The target is a bacterial DUF4298 domain-containing protein.

Target sequence: MTNERLEHIKRMEAVLNKAELFFEEAERFLQQWENLYSDMKELETYYYSTQWKKDVQASNRNEIPTEIPHGVLSEDLIYNALGTQQCTAIAFLKHITKIIAKE

Starting minibinder sequence: MSVEEIVDKMRGVMKQQTLELEKIAKEMLRKIKEILAQNLSSEEKRKKIVAVREEAIKEMEEAVAYHHKKYEPLAAKRDELIRRLQ

The predicted pose of the binder on its target:
């Protein structure tokens, strides 16, 4: 058995080990996103609600204690979070499509 | 146009973007289901499914870009009106 064959085997073993570690982490990340998605739906429902409008008005009247973070009452932060999830999902679909189609 | 009216329109932009992406995704899944049901080789099914997914991704990216272009002037107008009140 040649040194070239042995070095190739070593490189392939290293690739295998890296792949195994990566996909363990990817499975954990996917579970975390599935949990987050439920929270994101709740956030979206709030953003579309009349309650959100009432809370923004209360914030504009300085009725929310200053020690309570209330960035969710800005017009942009929820919008940006929803859009970011959508764009991230599209990017994953694009990448997964390449993998499955063997491009 | 009031700040409140602008904010309502901004929420509408995200709502319409969300609905459009859902429609594209559902149509993509319907087409893939239809292809899988056909009497075709695995290779021919694979090629057709890749094309359907690529078309859907292009449509999704176009929808996001379209709605972003609607969002930007609303956000700018809101910021202008808020500055005038200060």
């Amino acid at each position: 058995m040649t040194n070239e064959r042995l070095e190739h085997i070593k490189r392939m073993e290293a690739v295998l080990n890296k792949a195994e570690l990566f996909f363990e982490e990817a499975e954990r990340f996917l579970q975390q996103w599935e949990n987050l998605y439920s929270d994101m739906k709740e956030l979206e429902t709030y953003y579309y609600s009349t309650q959100w409008k009432k809370d923004v008005q209360a914030s504009n009247r300085n009725e929310i204690p200053t020690e309570i973070p209330h960035g969710v009452l800005s017009e942009d932060l929820i919008y940006n979070a929803l859009g970011t999830q959508q764009c991230t999902a599209i990017a994953f679909l694009k990448h997964i499509t390449k993998i499955i189609a063997k491009e | 146009m009031s700040v409140e009216e602008i904010v309502d329109k901004m929420r509408g932009v995200m709502k319409q973007q969300t609905l459009e992406l859902e429609k594209i995704a559902k149509e993509m899944l319907r087409k893939i289901k239809e292809i899988l049901a056909q009497n075709l080789s695995s290779e021919e099914k694979r090629k057709k499914i890749v094309a359907v997914r690529e078309e859907a991704i292009k449509e999704m990216e176009e929808a996001v870009a379209y709605h972003h272009k609607k969002y930007e002037p609303l956000a700018a107008k809101r910021d202008e009106l808020i500055r005038r009140l200060q």

All structures and binding outcomes here come from computation, not from experiment.

## Position 4

How does arginine in place of the binder's Glu4 change affinity for the target? It is predicted to lower it. The substitution reverses a charge in the first helix, but neither design settles into a reliable pose, so contacts cannot explain the drop. The starting design remains the current lead.

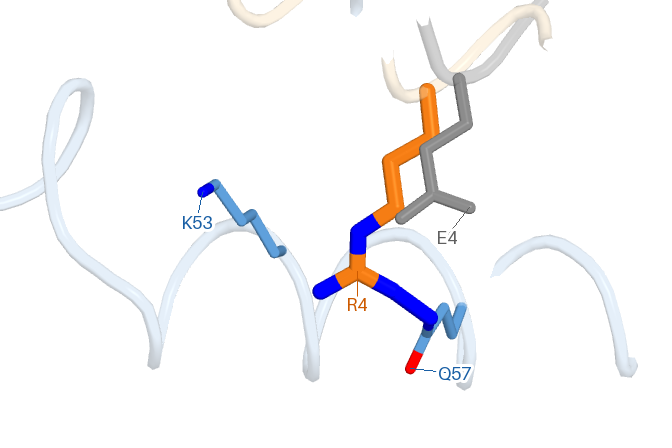
Arginine in place of Glu4 near target Lys53 and Gln57, with the old side chain gray, the new one orange and target residues blue. Each close-up shows one of several predicted models, with close polar atoms joined by dashes; the text counts only contacts that most of the models share.

## Position 57

How does a variant with lysine in place of Ile57 fare against the current lead? It fares worse in the prediction. A hydrophobic side chain in the binder's second helix becomes a charged one, though with both poses uncertain, no particular contact can be blamed.

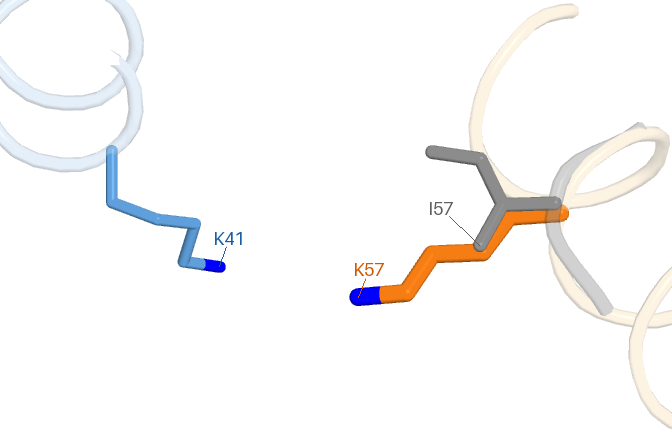
Lysine in place of Ile57 near target Lys41, with the old binder laid onto the new pose.

## Position 46

Is histidine in place of Arg46 a downgrade? Yes, a predicted downgrade. Histidine is shorter and mostly uncharged, but there is still no dependable pose to show why that matters at this second-helix position.

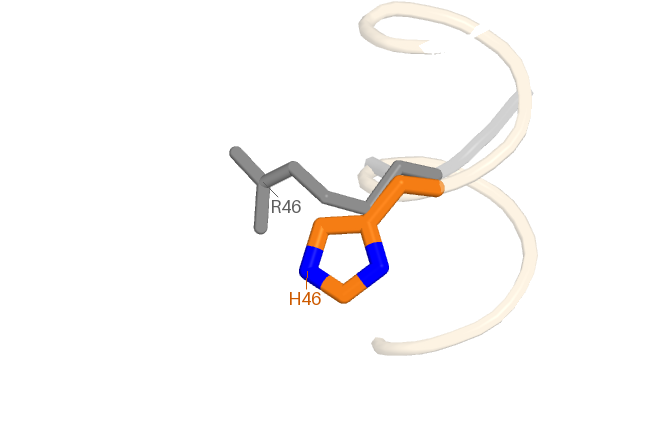
Histidine in place of Arg46, with the old binder laid onto the new pose and no target residue close enough to draw.

## Position 64

What does phenylalanine in place of Val64 do to the interaction? Nothing notable; the predicted interaction holds. The variant does adopt a defined pose, with the new ring reaching from the second helix to lie against target Gly83 and Cys87. Glycine leaves room for a bulky neighbor, yet the fit brings no clear advantage, and Val64 stays.

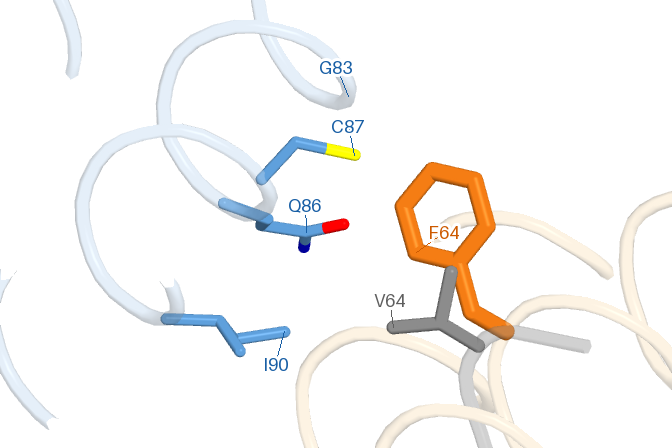
Phenylalanine in place of Val64, with target Gly83, Gln86, Cys87 and Ile90.

## Position 78

How does histidine in place of Arg78 change affinity? It probably lowers it, going by the prediction. The far end of the second helix loses a long, positive side chain, but neither design is placed firmly enough to reveal a cause.

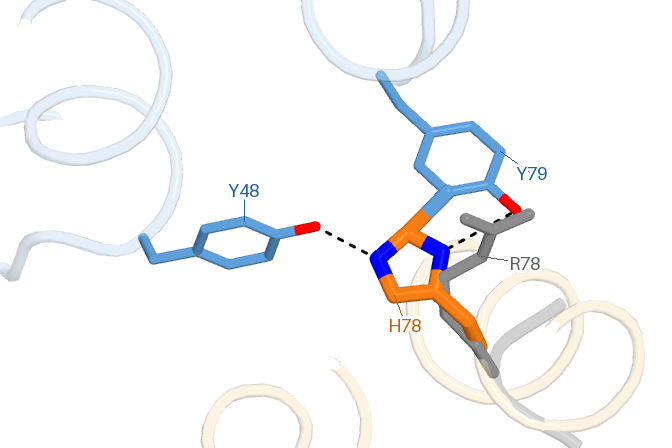
Histidine in place of Arg78 near target Tyr48 and Tyr79, with the old binder laid onto the new pose.

## Position 54

How does a variant with arginine in place of Glu54 fare? It is predicted to fare better. Where the starting design has no settled pose, this one docks with Arg54, in the second helix, forming a salt bridge to Glu103 at the target's C-terminus. A likely reason is that glutamate would repel that acidic residue, whereas arginine attracts it. This variant becomes the current lead.

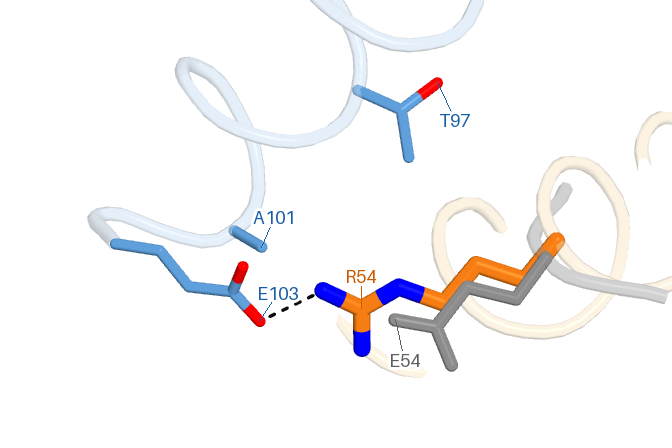
Arginine in place of Glu54, with target Thr97, Ala101 and Glu103.

## Positions 11 and 60

Is valine in place of Arg11, together with isoleucine in place of Met60, a downgrade? Yes, a large predicted downgrade. In the current lead, Arg11 in the first helix hydrogen-bonds to the backbone of target Tyr47, Tyr48 and Ser49. It also rests against Tyr47, Trp52 and Lys53, despite sharing the lysine's charge. Met60, in the second helix, nestles against target Ile90 and Leu93.

The variant has no reliable pose. Both replacements are shorter and branch close to the backbone, so they may fail to reach these surfaces, but the blame cannot be divided between them.

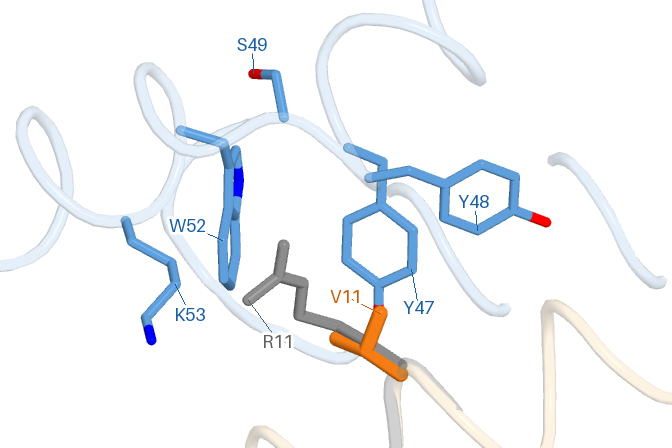
Valine in place of Arg11 near target Tyr47, Tyr48, Ser49, Trp52 and Lys53, with the variant laid onto the earlier design's pose.

## Position 53

What does methionine in place of the binder's Arg53 do to the interaction? It tightens the predicted interaction greatly. From the second helix, arginine touches target Thr97, while methionine touches both Thr97 and Ile100. A flexible, uncharged side chain plausibly suits this largely nonpolar patch better.

Contacts appear elsewhere too: binder Glu4 meets target Lys53 in a salt bridge, and binder Arg46 hydrogen-bonds to the backbone of target Ala101. The current lead now carries Met53 and Arg54.

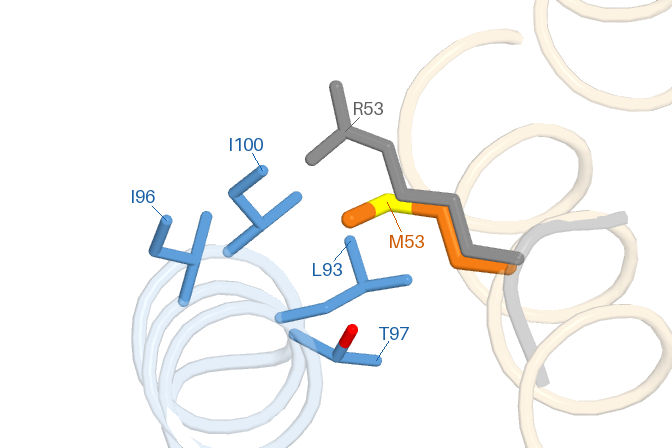
Methionine in place of Arg53, with target Leu93, Ile96, Thr97 and Ile100.

## Position 81

How does alanine in place of Leu81 change affinity? It is expected to leave it about unchanged. Neither side chain keeps steady contact with the target from this spot near the binder's C-terminus, so there is probably little to lose. Leu81 stays.

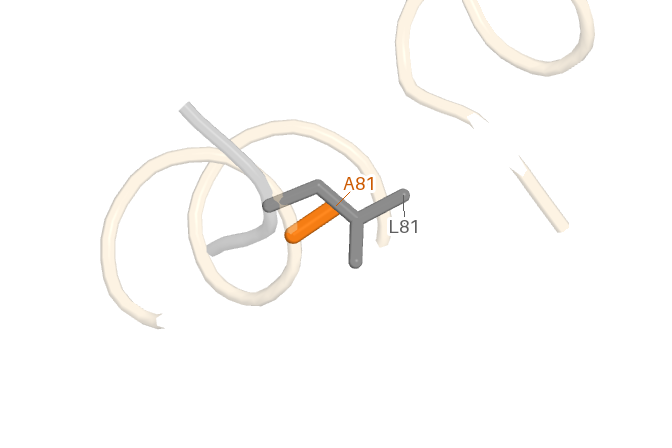
Alanine in place of Leu81, with no target residue close enough to draw.

## Positions 69 and 73

How does a variant with alanine in place of both Lys69 and Pro73 fare? It fares better in the prediction. Neither second-helix position has lasting contact with the target, before or after. Nearby, binder His68 gains a hydrogen bond to target Tyr79, while binder Arg11 loses its bond to the backbone of target Ser49.

Alanine favors helices and proline disrupts them, so the gain may come from a more regular helix, although neither substitution is tested alone. Both join the current lead.

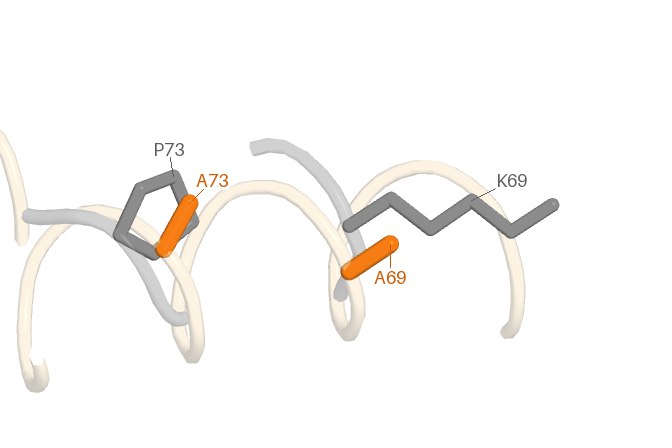
Alanines in place of Lys69 and Pro73, with no target residue close enough to draw.

## Position 46 again

Is tyrosine in place of Arg46 a downgrade? Yes, and the predicted loss is large. Arg46 hydrogen-bonds to the backbone of target Ile100 and Ala101 and leans against Ile100 and Lys102, even though that lysine is also positive. Arginine is well suited to the exposed carbonyls at the end of a helix, which may explain why tyrosine finds no steady contact there.

Farther away, binder Met14 loses target Tyr47, binder Glu61 stops resting against target Lys94, and binder Arg78 loses its salt bridge to target Asp76. A new hydrogen bond from binder Tyr71 to the backbone of target Glu75 does not compensate.

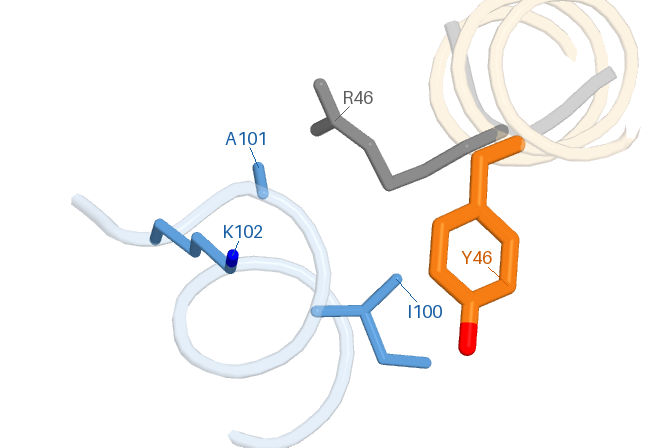
Tyrosine in place of Arg46, with target Ile100, Ala101 and Lys102.

## Position 67

What does tyrosine in place of His67 do to the interaction? Nothing notable; the modelled interaction holds. Histidine only grazes target Tyr79 from the second helix, and tyrosine makes no lasting contact. The position seems peripheral, and His67 stays.

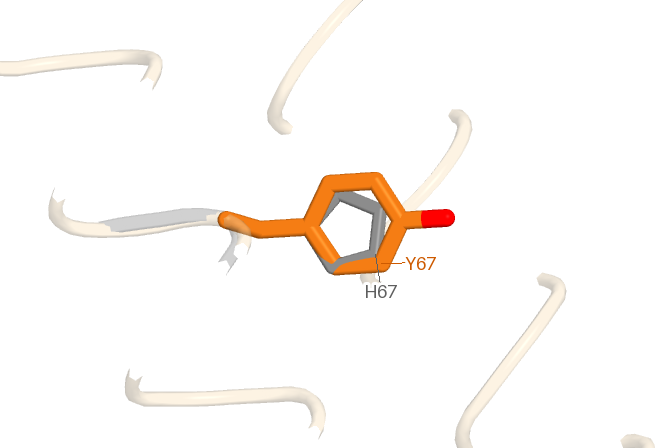
Tyrosine in place of His67, with no target residue close enough to draw.

## Positions 11 and 71

How does leucine in place of Arg11, combined with lysine in place of Tyr71, change affinity? It is predicted to lower it. Leu11 keeps arginine's contact with target Tyr47 and Trp52 but cannot make its hydrogen bonds to the Tyr47 and Tyr48 backbone. In the second helix, Lys71 still lies against target Tyr79 but lacks tyrosine's hydrogen bond to Asp76.

Binder Glu4 also loses its salt bridge to target Lys53, and binder Met14 slips off target Tyr47 and Tyr48. On this evidence, either substitution could be responsible.

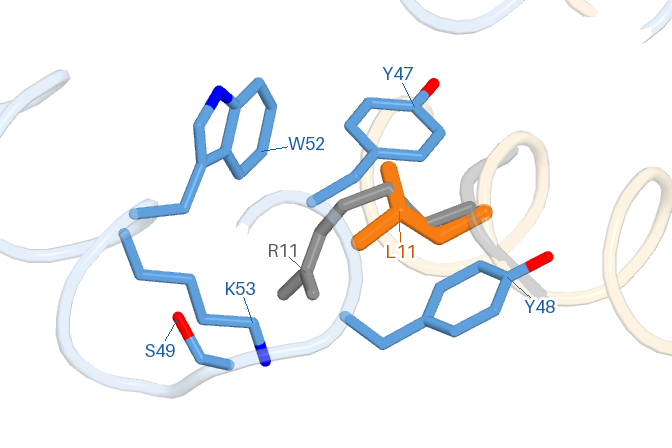
Leucine in place of Arg11, with target Tyr47, Tyr48, Ser49, Trp52 and Lys53.

## Position 57 again

How does a variant with aspartate in place of Ile57 fare? It is predicted to fare far worse. Both side chains sit against target Leu93 and Lys94, but aspartate puts a charge beside the leucine and forms no salt bridge with the lysine. Contacts also vanish between binder Met14 and target Tyr47, binder Arg46 and the Ile100 it leaned on, and binder Arg78 and target Asp76.

Since lysine also does worse here, in the starting design, this position probably needs hydrophobic bulk rather than a charge of either sign.

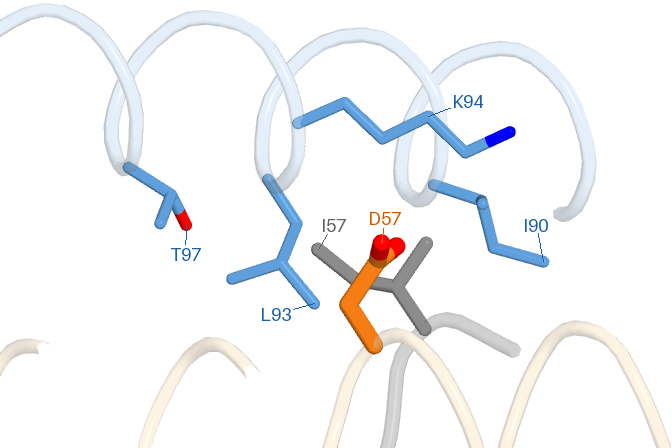
Aspartate in place of Ile57, with target Ile90, Leu93, Lys94 and Thr97.

## Position 11 alone

Is leucine in place of Arg11, by itself, a downgrade? No, the prediction makes it essentially a lateral move. Leucine again gives up the backbone hydrogen bonds while staying against target Tyr47 and Trp52. Binder Glu4 loses its salt bridge to target Lys53 and binder Met14 loses target Tyr48, but binder Tyr71 gains a hydrogen bond to the backbone of target Glu75.

Covering the aromatic rings appears to be enough at position 11. The result also points to Lys71 as the likely problem in the earlier pair. The current lead keeps Arg11.

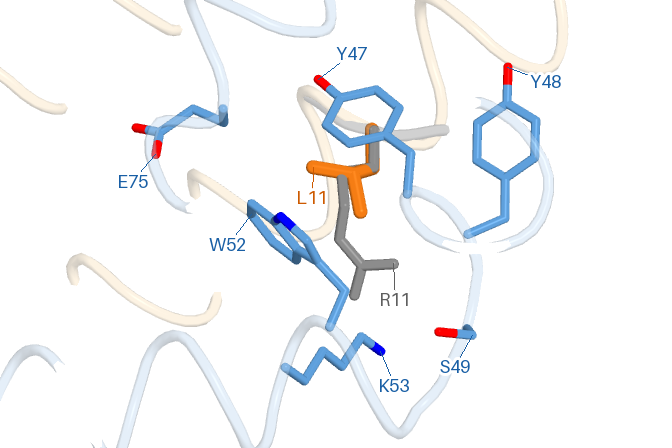
Leucine in place of Arg11, with target Tyr47, Tyr48, Ser49, Trp52, Lys53 and Glu75.

## Positions 4 and 11

What does leucine in place of both Glu4 and Arg11 do to the interaction? Nothing notable; the predicted interaction holds. Glu4 lies against target Lys53, forms a salt bridge with it and hydrogen-bonds to Gln57, whereas Leu4 simply touches Gln57. Leu11 behaves as before, and binder Met14 again loses target Tyr48.

Glu4's polar contacts therefore look dispensable, at least alongside Leu11, perhaps because water competes for them at the edge of the interface. Neither substitution is kept.

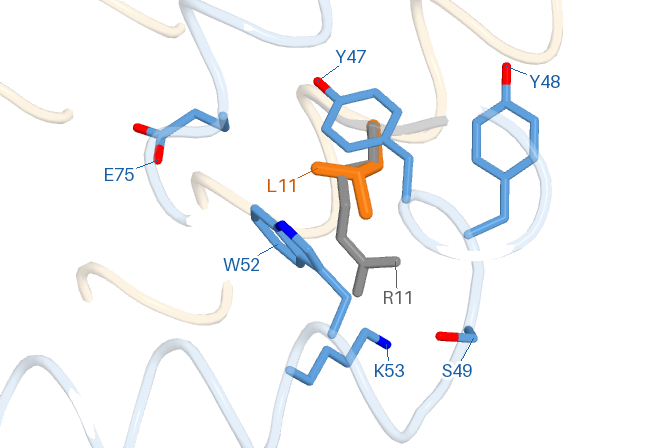
Leucine in place of Arg11 in the double-leucine variant, with target Tyr47, Tyr48, Ser49, Trp52, Lys53 and Glu75.

## Back to position 46

How does glycine in place of Arg46 change affinity? It is predicted to lower it. With no side chain, the position loses its hydrogen bonds to the backbone of target Ile100 and Ala101 and its contact with Ile100 and Lys102. Binder Tyr71 gains a bond to the backbone of target Glu75, but that is not enough.

Histidine, tyrosine and glycine all fall short here, which suggests that arginine's combination of reach and hydrogen-bond donors is what counts.

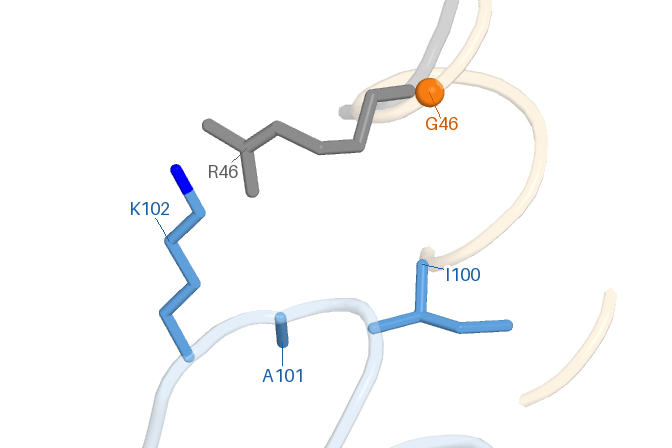
Glycine in place of Arg46, with target Ile100, Ala101 and Lys102.

## What the predictions favor

The best design overall carries Met53, Arg54, Ala69 and Ala73. It is predicted to bind far better than the starting design, and its modelled interface is well defined.

Final sequence: MSVEEIVDKMRGVMKQQTLELEKIAKEMLRKIKEILAQNLSSEEKRKKIVAVMREAIKEMEEAVAYHHAKYEALAAKRDELIRRLQ

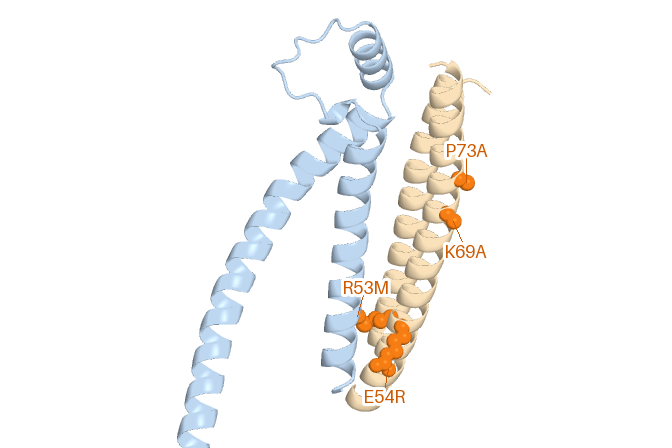
The final complex, with the target pale blue, the binder pale orange and the side chains that differ from the start as orange spheres.

Along the target's last helix, the predictions favor hydrophobic side chains: binder Met53 against Thr97 and Ile100, and binder Ile57 against Leu93 and Lys94. Binder Val50 and Met60 extend that strip, though neither is tested alone. At the target's C-terminal end, they favor arginines, with binder Arg46 reaching the backbone of Ile100 and Ala101 and binder Arg54 pairing with Glu103.

Across the rest of the interface, position 11 seems to need a side chain able to cover target Tyr47 and Trp52, and either arginine or leucine serves. Binder Tyr71 looks worth keeping beside target Asp76 and Tyr79, as does binder Arg78 beside the acidic Glu75 and Asp76. Alanines at 69 and 73 help as a pair without touching the target, while the substitutions tried at 64, 67 and 81 make little difference.

The predictions argue against charge at 53 or 57, replacing Arg46, and restoring glutamate at 54. They also disfavor arginine at 4, histidine at 78, lysine at 71 (tested alongside Leu11), and the combination of Val11 with Ile60.